# Nanobody variants against a DUF59 domain protein

The starting design is a nanobody (VHH) modelled against a DUF59 domain-containing protein from a Deltaproteobacteria bacterium.

Target sequence: MHTWPGPQVRDESAPPPAPPAPAGTTIAFRGGTVSEAQVVGAIRDCYDPEIPLNIYDLGLIYAIDIDESAIDVKMTLTSQGCPSARTIPEDVRRKIAALGHPNVRVDVVWDPPWHPSRISPDGKQKLGLV

Starting design: QVQLVESGGGLVQAGGSLRLSCAASGSTVRFIIMGWYRQAPGKQRELVAAITGGGSTKYADSVKGRFTISRGNAKNTVYLQMNSLSVEDTAVYYCAAWALETDPDTGVLVLRSYWGQGTQVTVSS

A model of the two together, with the target as the first chain:
Amino acid sequence: MHTWPGPQVRDESAPPPAPPAPAGTTIAFRGGTVSEAQVVGAIRDCYDPEIPLNIYDLGLIYAIDIDESAIDVKMTLTSQGCPSARTIPEDVRRKIAALGHPNVRVDVVWDPPWHPSRISPDGKQKLGLV
Amino acid sequence: QVQLVESGGGLVQAGGSLRLSCAASGSTVRFIIMGWYRQAPGKQRELVAAITGGGSTKYADSVKGRFTISRGNAKNTVYLQMNSLSVEDTAVYYCAAWALETDPDTGVLVLRSYWGQGTQVTVSS
Repeated sequence: MHTWPGPQVRDESAPPPAPPAPAGTTIAFRGGTVSEAQVVGAIRDCYDPEIPLNIYDLGLIYAIDIDESAIDVKMTLTSQGCPSARTIPEDVRRKIAALGHPNVRVDVVWDPPWHPSRISPDGKQKLGLV
Repeated sequence: QVQLVESGGGLVQAGGSLRLSCAASGSTVRFIIMGWYRQAPGKQRELVAAITGGGSTKYADSVKGRFTISRGNAKNTVYLQMNSLSVEDTAVYYCAAWALETDPDTGVLVLRSYWGQGTQVTVSS
């Protein structure tokens, strides 16, 4: 029972939503065949080479916007001079694109800067903070 | 002062095994992540394996199925069991650890990293 509605309408029978987002993170579904949970799952396979926790739980994702024409991801990195400034966003783009969506865009922003308070509830649990 | 001390490196023949150990000395700091990185000559430092305070693990693709990370009974000790070693595993291996600490000047919670001085692993054919 995984029928997705067309653009602008959300089917109440849709798959369960993604895991709880970090504070200050927005995830919007506006249409298409790729779900929030699938996108979050793909991002949870991406890691920061400087801090070995997946980047979703680390709180690097500021926004995910899913519609039938595109999947847009706004994200940051833990430091400005990070050598992985191209590697992480490209890994994110590739892993989401592998879900079958033709147009995946990843934008890296530096404002607001990342802070440990953005670590997700699941990330805190994995780290043993709760 | 926290100091990470690695041991267990050395020379080993291809196909062989080594076990690296890392302990934090003089510390009451609780590490939320501990791990191993490596750097071969002329290459960037790369993650090998990490383990969180909650027990979750992450491995580099190049070492999956051959290397195993674990924590000691004390949470400030981490081990790396390295099996089926090849020449490509030759590198300096660094222990690393992360803690959440309150910055005494601002009161803000920050993520601080700690690094060992490294131990050489050399795999001969």

Numbering runs sequentially along each chain, without an antibody scheme. Binder I33, L47, A50 and W98 surround P52 in a target loop. CDR1 and CDR2 meet target residues K126 to L129, while CDR3 reaches target I51 and W114 to P116. Every structure and outcome here is a computed prediction, and no binding has been measured.

## Design 1: I to V at position 32

The mutation shortens CDR1 residue I32, which rests against target L127 and L129. It outperforms the start in silico and becomes the running best. Valine keeps both partners, so the contacts do not explain the gain.

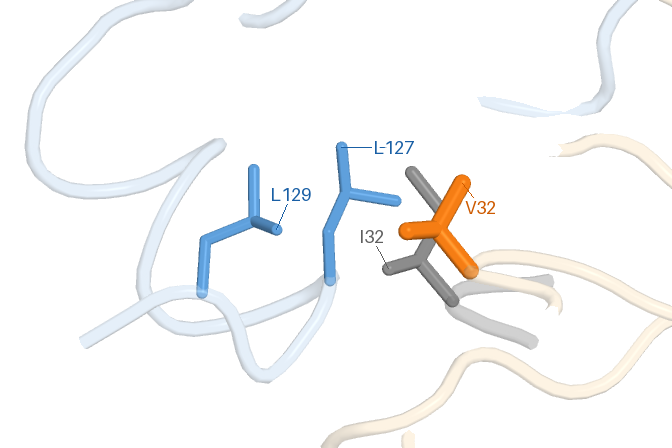
I to V at position 32, with the old side chain gray, the new one orange, and target L127 and L129 blue. Dashes in these pictures mark polar contacts in a single prediction; the text goes by what most predictions agree on, which may be fewer bonds.

## Design 2: T to V at position 52, G to Y at 55, K to W at 58

In CDR2, T52 hydrogen-bonds to the target K126 backbone and touches target L127, G55 grazes target K126, and K58 leans on target Y47. Replacing all three underperforms the running best badly. No reliable pose emerges; the lost hydroxyl or the added bulk could be responsible.

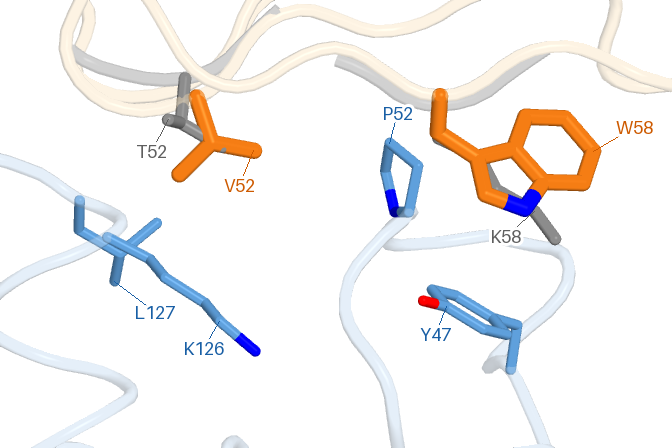
T to V at position 52 and K to W at 58, overlaid on the earlier pose, with target Y47, P52, K126 and L127.

## Design 3: K to R at position 58, W to E at 98

Binder K58 contacts target Y47, while W98 in CDR3 covers target E50, I51 and P52 and hydrogen-bonds to that glutamate's backbone. The design falls far below the running best and cannot be placed with confidence. Putting a carboxylate beside target E50 in place of a ring is a plausible cause, though neither mutation is isolated.

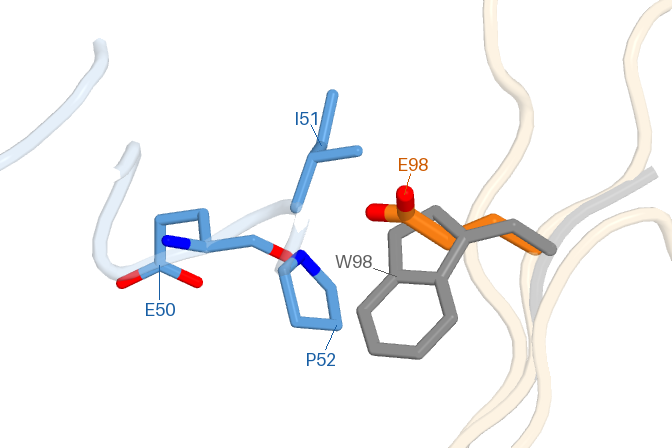
W to E at position 98, overlaid on the earlier pose, with target E50, I51 and P52.

## Design 4: V to T at position 32, I to P at 33, G to K at 54

Binder V32 touches target L127 and L129, I33 bridges target P52 and L127, and G54 shares a backbone hydrogen bond with target K126. Together the mutations underperform heavily in silico, leaving the pose uncertain. Proline may distort the backbone, and threonine may be too polar for the leucines.

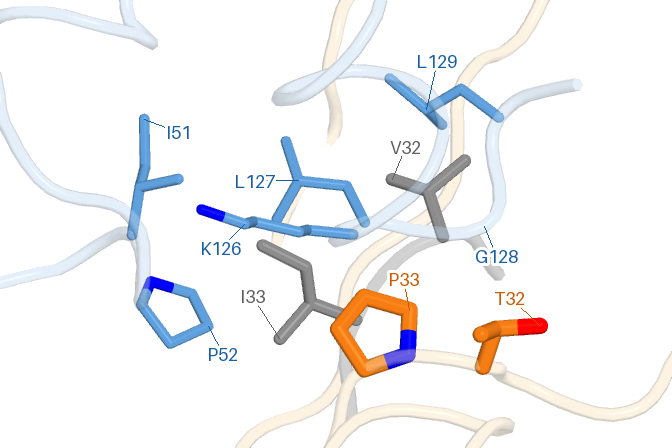
I to P at position 33 and V to T at 32, near target P52, L127 and L129.

## Design 5: G to Q at position 54, W to F at 98, V to T at 108

Binder G54 bonds to the target K126 backbone, W98 covers target E50 to P52, and V108 in CDR3 brushes target H115. This combination underperforms by a wide margin. Without a dependable pose, contacts cannot show which mutation is responsible.

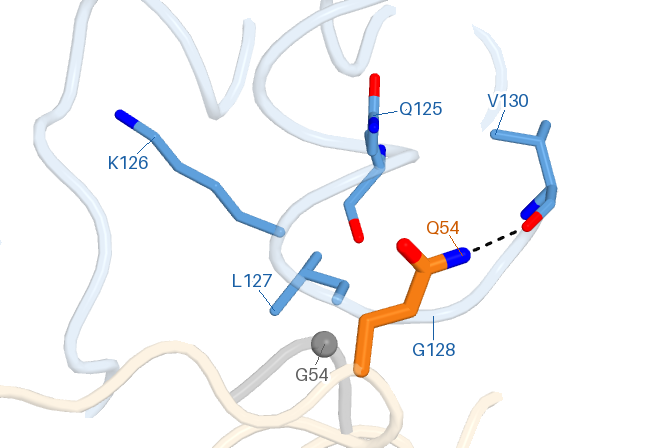
G to Q at position 54, near target Q125 to G128.

## Design 6: G to Q at position 55

Glutamine adds a side chain where G55 only grazes target K126. The design is level with the running best and is not carried forward. Q55 makes the same faint contact, suggesting a position at the interface's edge.

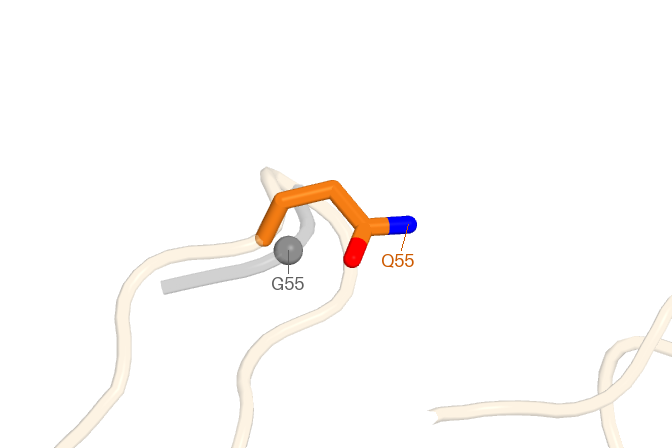
G to Q at position 55, with no target residue close enough to draw.

## Design 7: W to I at position 98, L to I at 111

Isoleucine replaces two CDR3 residues: W98, lying over target E50 to P52, and L111, against target I51 and W114. In silico the pair underperforms severely, with no trustworthy pose. A small branched side chain may be unable to cover the loop as the ring does.

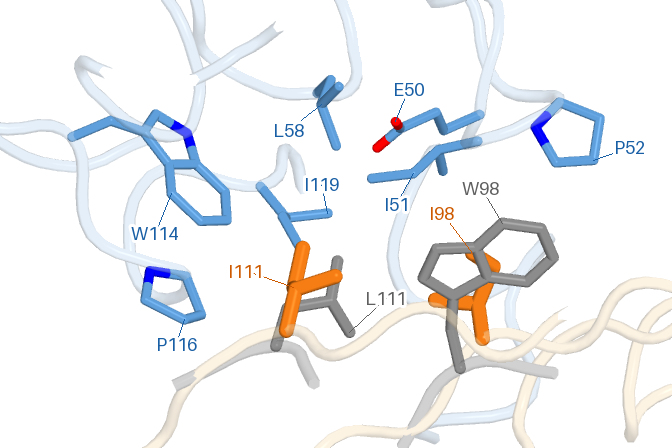
W to I at position 98 and L to I at 111, near target E50, I51, P52 and W114.

## Design 8: T to Y at position 52

Tyrosine replaces binder T52, which bonds to the target K126 backbone and touches target L127. The design outperforms the running best and takes its place. Y52 hydrogen-bonds to the target P52 backbone and lies against target P52 and K126. The pose shifts, and framework Y37 loses its bond to the target P49 backbone. A ring spanning both target segments probably outweighs that loss.

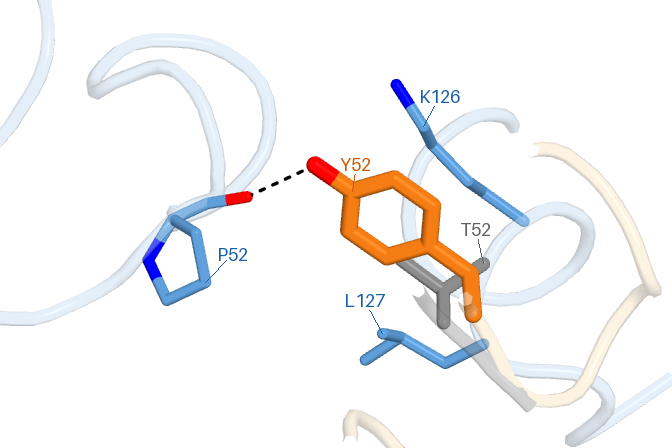
T to Y at position 52, near target P52, K126 and L127.

## Design 9: L to I at position 111

Binder L111, against target I51 and W114, now changes alone. The result matches the running best, so leucine stays. Isoleucine keeps both contacts in a shifted pose, which points to position 98 as the likelier problem in design 7.

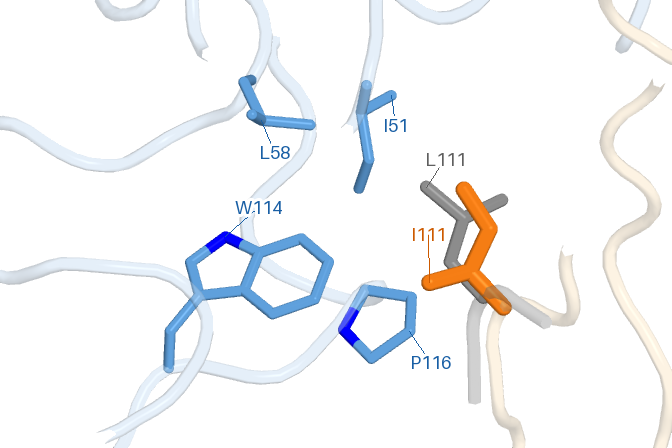
L to I at position 111, near target I51, L58, W114 and P116.

## Design 10: R to K at position 30

CDR1 residue R30 bonds to the target G128 backbone in the start but has no steady partner in the running best. Lysine performs about equally and is not kept. It also finds no lasting contact, which may explain the tie, although the pose moves and binder L109 loses its backbone bond to target H115.

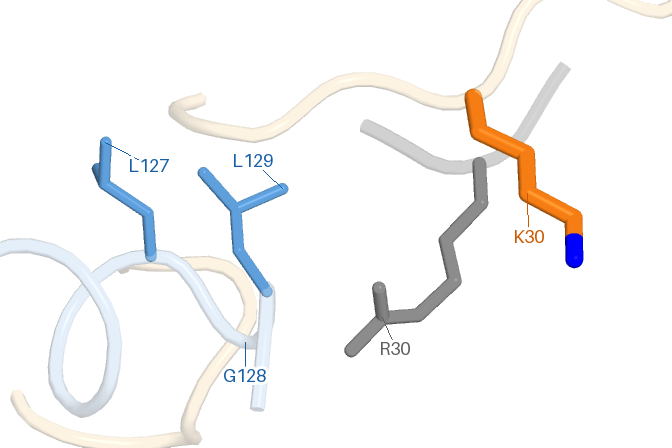
R to K at position 30, near target L127, G128 and L129.

## Design 11: W to F at position 98

A smaller ring replaces W98, which now rests on target I51 and P52. The design ties in silico, and tryptophan stays. F98 covers target E50 to P52 in a shifted pose. Framework Y37 gains a bond to the target E50 backbone and framework W115 touches that residue, while V32 loses target L129 and L109 loses its bond to target H115. Either ring seems sufficient in this background.

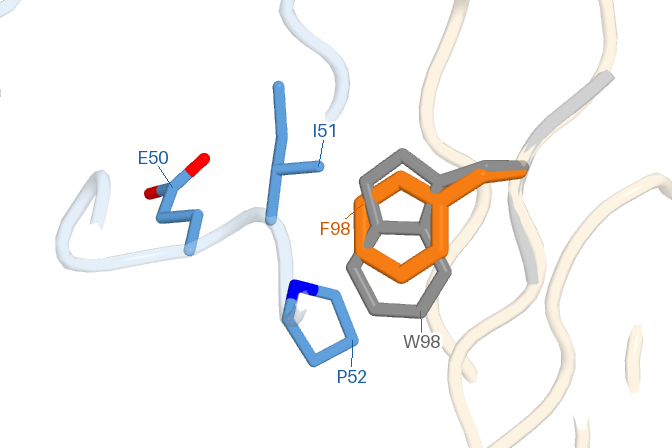
W to F at position 98, with the old binder overlaid on the new pose, near target E50, I51 and P52.

## Design 12: G to D at position 54, L to I at 100

Binder G54 pairs with the target K126 backbone, and L100 in CDR3 contacts target P116 and L129. The two mutations outperform the running best and are carried forward. Those contacts persist, D54 also presses against target K126, and a pose shift gives binder G53 its own backbone bond to that lysine. V32 loses target L129, and L109 its bond to target H115. A closer fit around the lysine, perhaps helped by opposite charges, may explain the gain, but I100 could contribute.

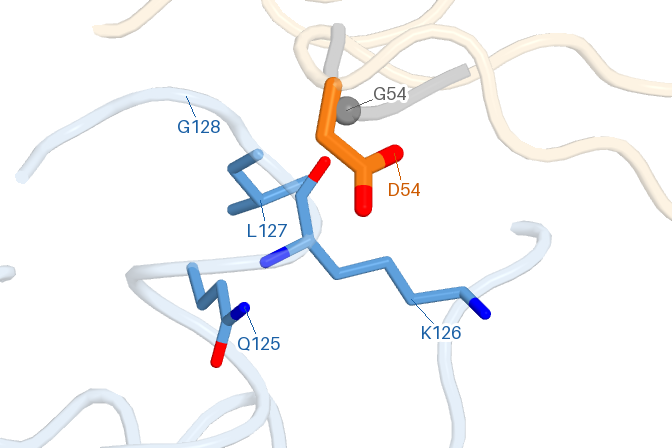
G to D at position 54, near target Q125 to G128.

## Design 13: G to L at position 53, I to D at 100

Binder G53 bonds to the target K126 backbone, and I100 touches target P116 and L129. This design greatly underperforms the running best. Binder L53 keeps the bond and reaches target L127, but D100 retains only target L129. As the pose moves, W98 gains contact with target E50, while framework R45 loses its salt bridge to it. K58 also loses its bond to target Y47, and L111 leaves target W114. Charge on a nonpolar patch is a likely cost, though not isolated.

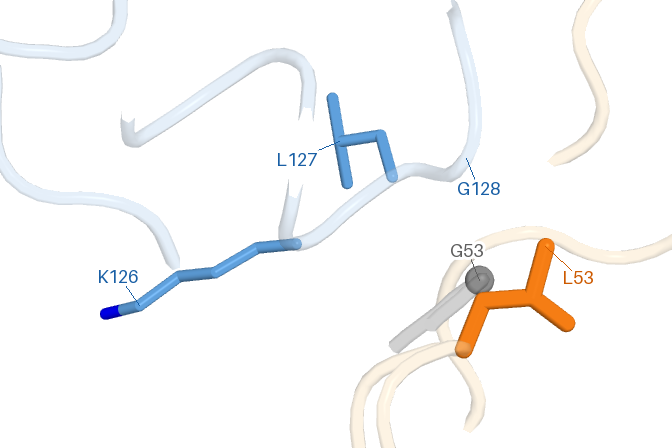
G to L at position 53, near target K126, L127 and G128.

## Design 14: V to I at position 32, Y to F at 52, P to E at 104

Binder V32 touches target L127, Y52 lies on target P52 and K126 and bonds to the proline's backbone, and P104 in CDR3 has no steady partner. Outperforming in silico, this becomes the running best. F52 gives up the hydrogen bond, keeps the packing and adds target L53. I32 still touches target L127, and E104 stays unengaged. A fully nonpolar ring may suit this spot better, but the credit cannot be divided.

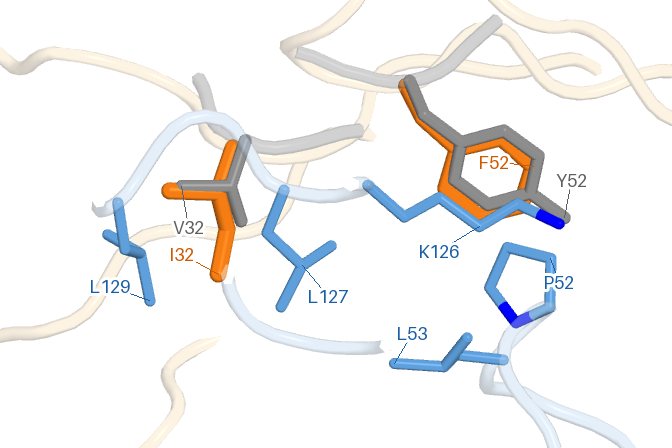
Y to F at position 52 and V to I at 32, near target P52, L53, K126 and L127.

## Design 15: F to L at position 52, G to R at 53

Binder F52 spans target P52, L53 and K126, and G53 bonds to that lysine's backbone. The pair underperforms the running best. R53 keeps the bond and touches target L127 and G128, while binder L52 reaches only target K126 and L127. Leucine may be unable to bridge both segments.

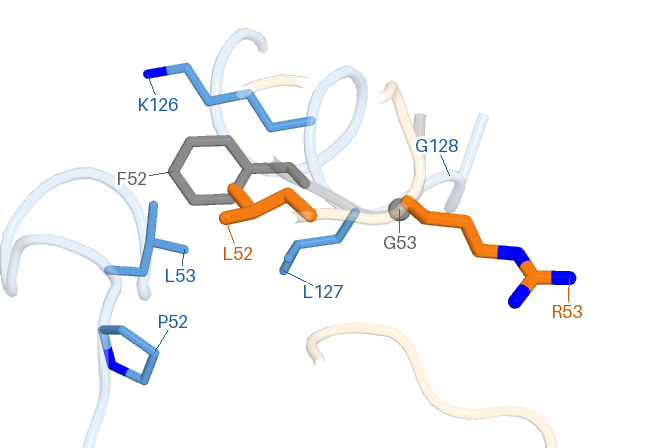
F to L at position 52 and G to R at 53, near target P52, L53 and K126 to G128.

## Design 16: F to Y at position 52, S to A at 56

A hydroxyl is added to binder F52, which contacts target P52, L53 and K126, and removed from S56, which skims target K126. The computed result is far below the running best. Y52 regains its bond to the target P52 backbone but loses target L53, and A56 has no steady partner. Y37 also loses packing with target E50, and L111 with target L58. Looser packing may contribute, but hardly explains so large a drop.

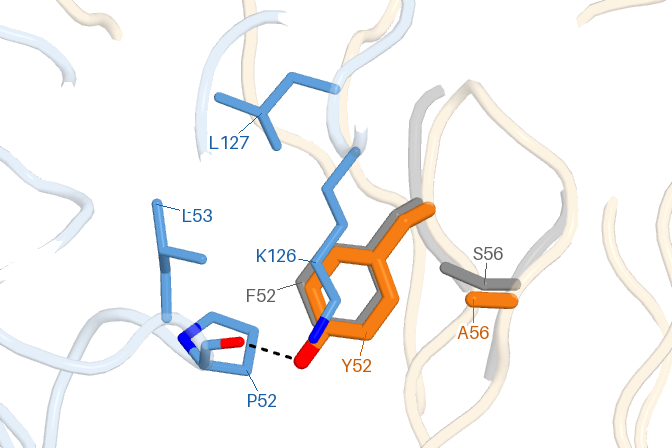
F to Y at position 52 and S to A at 56, near target P52, L53, K126 and L127.

## Design 17: I to V at position 32, F to Y at 52, V to K at 108

Binder I32 touches target L127, F52 spans target P52, L53 and K126, and V108 has no stable contact. The design underperforms in silico. V32 keeps its partner, K108 grazes target P113, and Y52 again trades target L53 for the backbone bond. Y37 and W115 lose packing with target E50, and L111 with target L58. The repeated losses suggest that tyrosine seats the binder less snugly than phenylalanine.

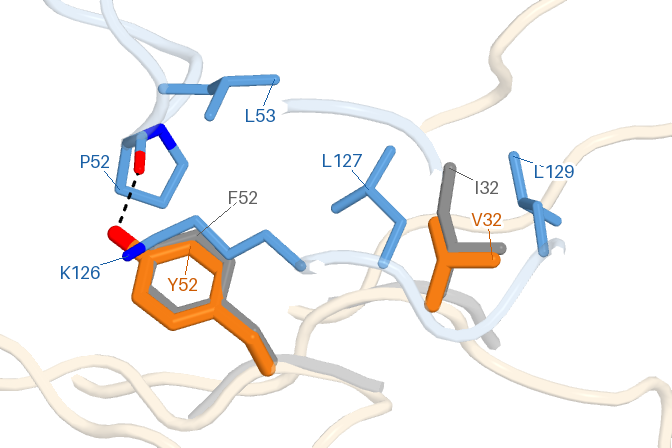
F to Y at position 52 and I to V at 32, near target P52, L53, K126 and L127.

## Design 18: D to Y at position 54, I to E at 100, L to I at 111

Binder D54 bonds to and rests against target K126, I100 touches target P116 and L129, and L111 meets target I51, L58 and W114. The mutations underperform sharply, and no pose is convincing. As in design 13, an acid at position 100 is suspect, though bulk at 54 could also matter.

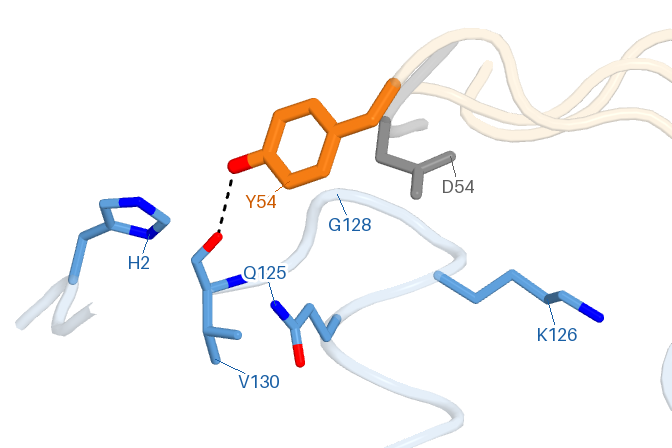
D to Y at position 54, near target Q125, K126, G128 and V130.

## The overall best

Design 14 is the overall best, far outperforming the start in silico with a confidently predicted interface. It carries T to F at position 52, G to D at 54, L to I at 100 and P to E at 104. Position 32 is back to isoleucine.

Final design: QVQLVESGGGLVQAGGSLRLSCAASGSTVRFIIMGWYRQAPGKQRELVAAIFGDGSTKYADSVKGRFTISRGNAKNTVYLQMNSLSVEDTAVYYCAAWAIETDEDTGVLVLRSYWGQGTQVTVSS

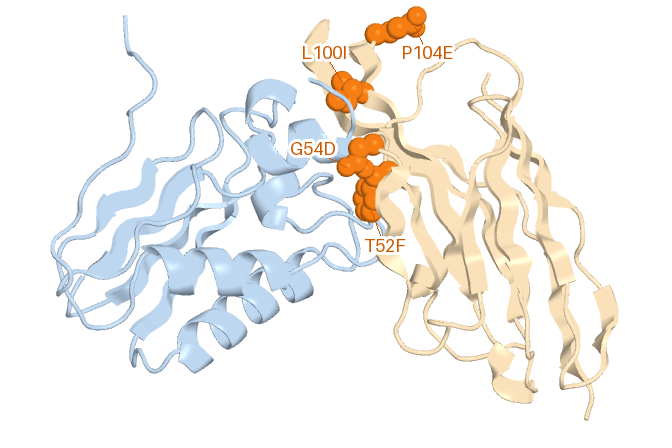
The final complex, with the target pale blue, the binder pale orange, and side chains that differ from the start as orange spheres.

## What this target wants from a binder

The predictions favor a nonpolar enclosure for target P52, built from binder I33, L47, A50 and aromatic rings at 52 and 98. At 52, tyrosine beats threonine, and phenylalanine appears better still, although it is never tested alone. At 98, tryptophan and phenylalanine are comparable in a single swap.

Aliphatic side chains suit the surrounding patches: isoleucine or valine at 32 against target L127, and leucine or isoleucine both at 100, against target P116 and L129, and at 111, against target I51 and W114. Polar contacts complete the modelled interface. The backbones of binder G53 and D54 pair with target K126, R45 forms a salt bridge with target E50, Y37 bonds to the target I51 backbone, and K58 bonds to target Y47.

The predictions disfavor designs with an acid at 100, a nonaromatic residue at 98, a small side chain at 52, proline at 33 or a replacement for K58. Most of these warnings come from combined mutations, so they are less certain than the single swaps.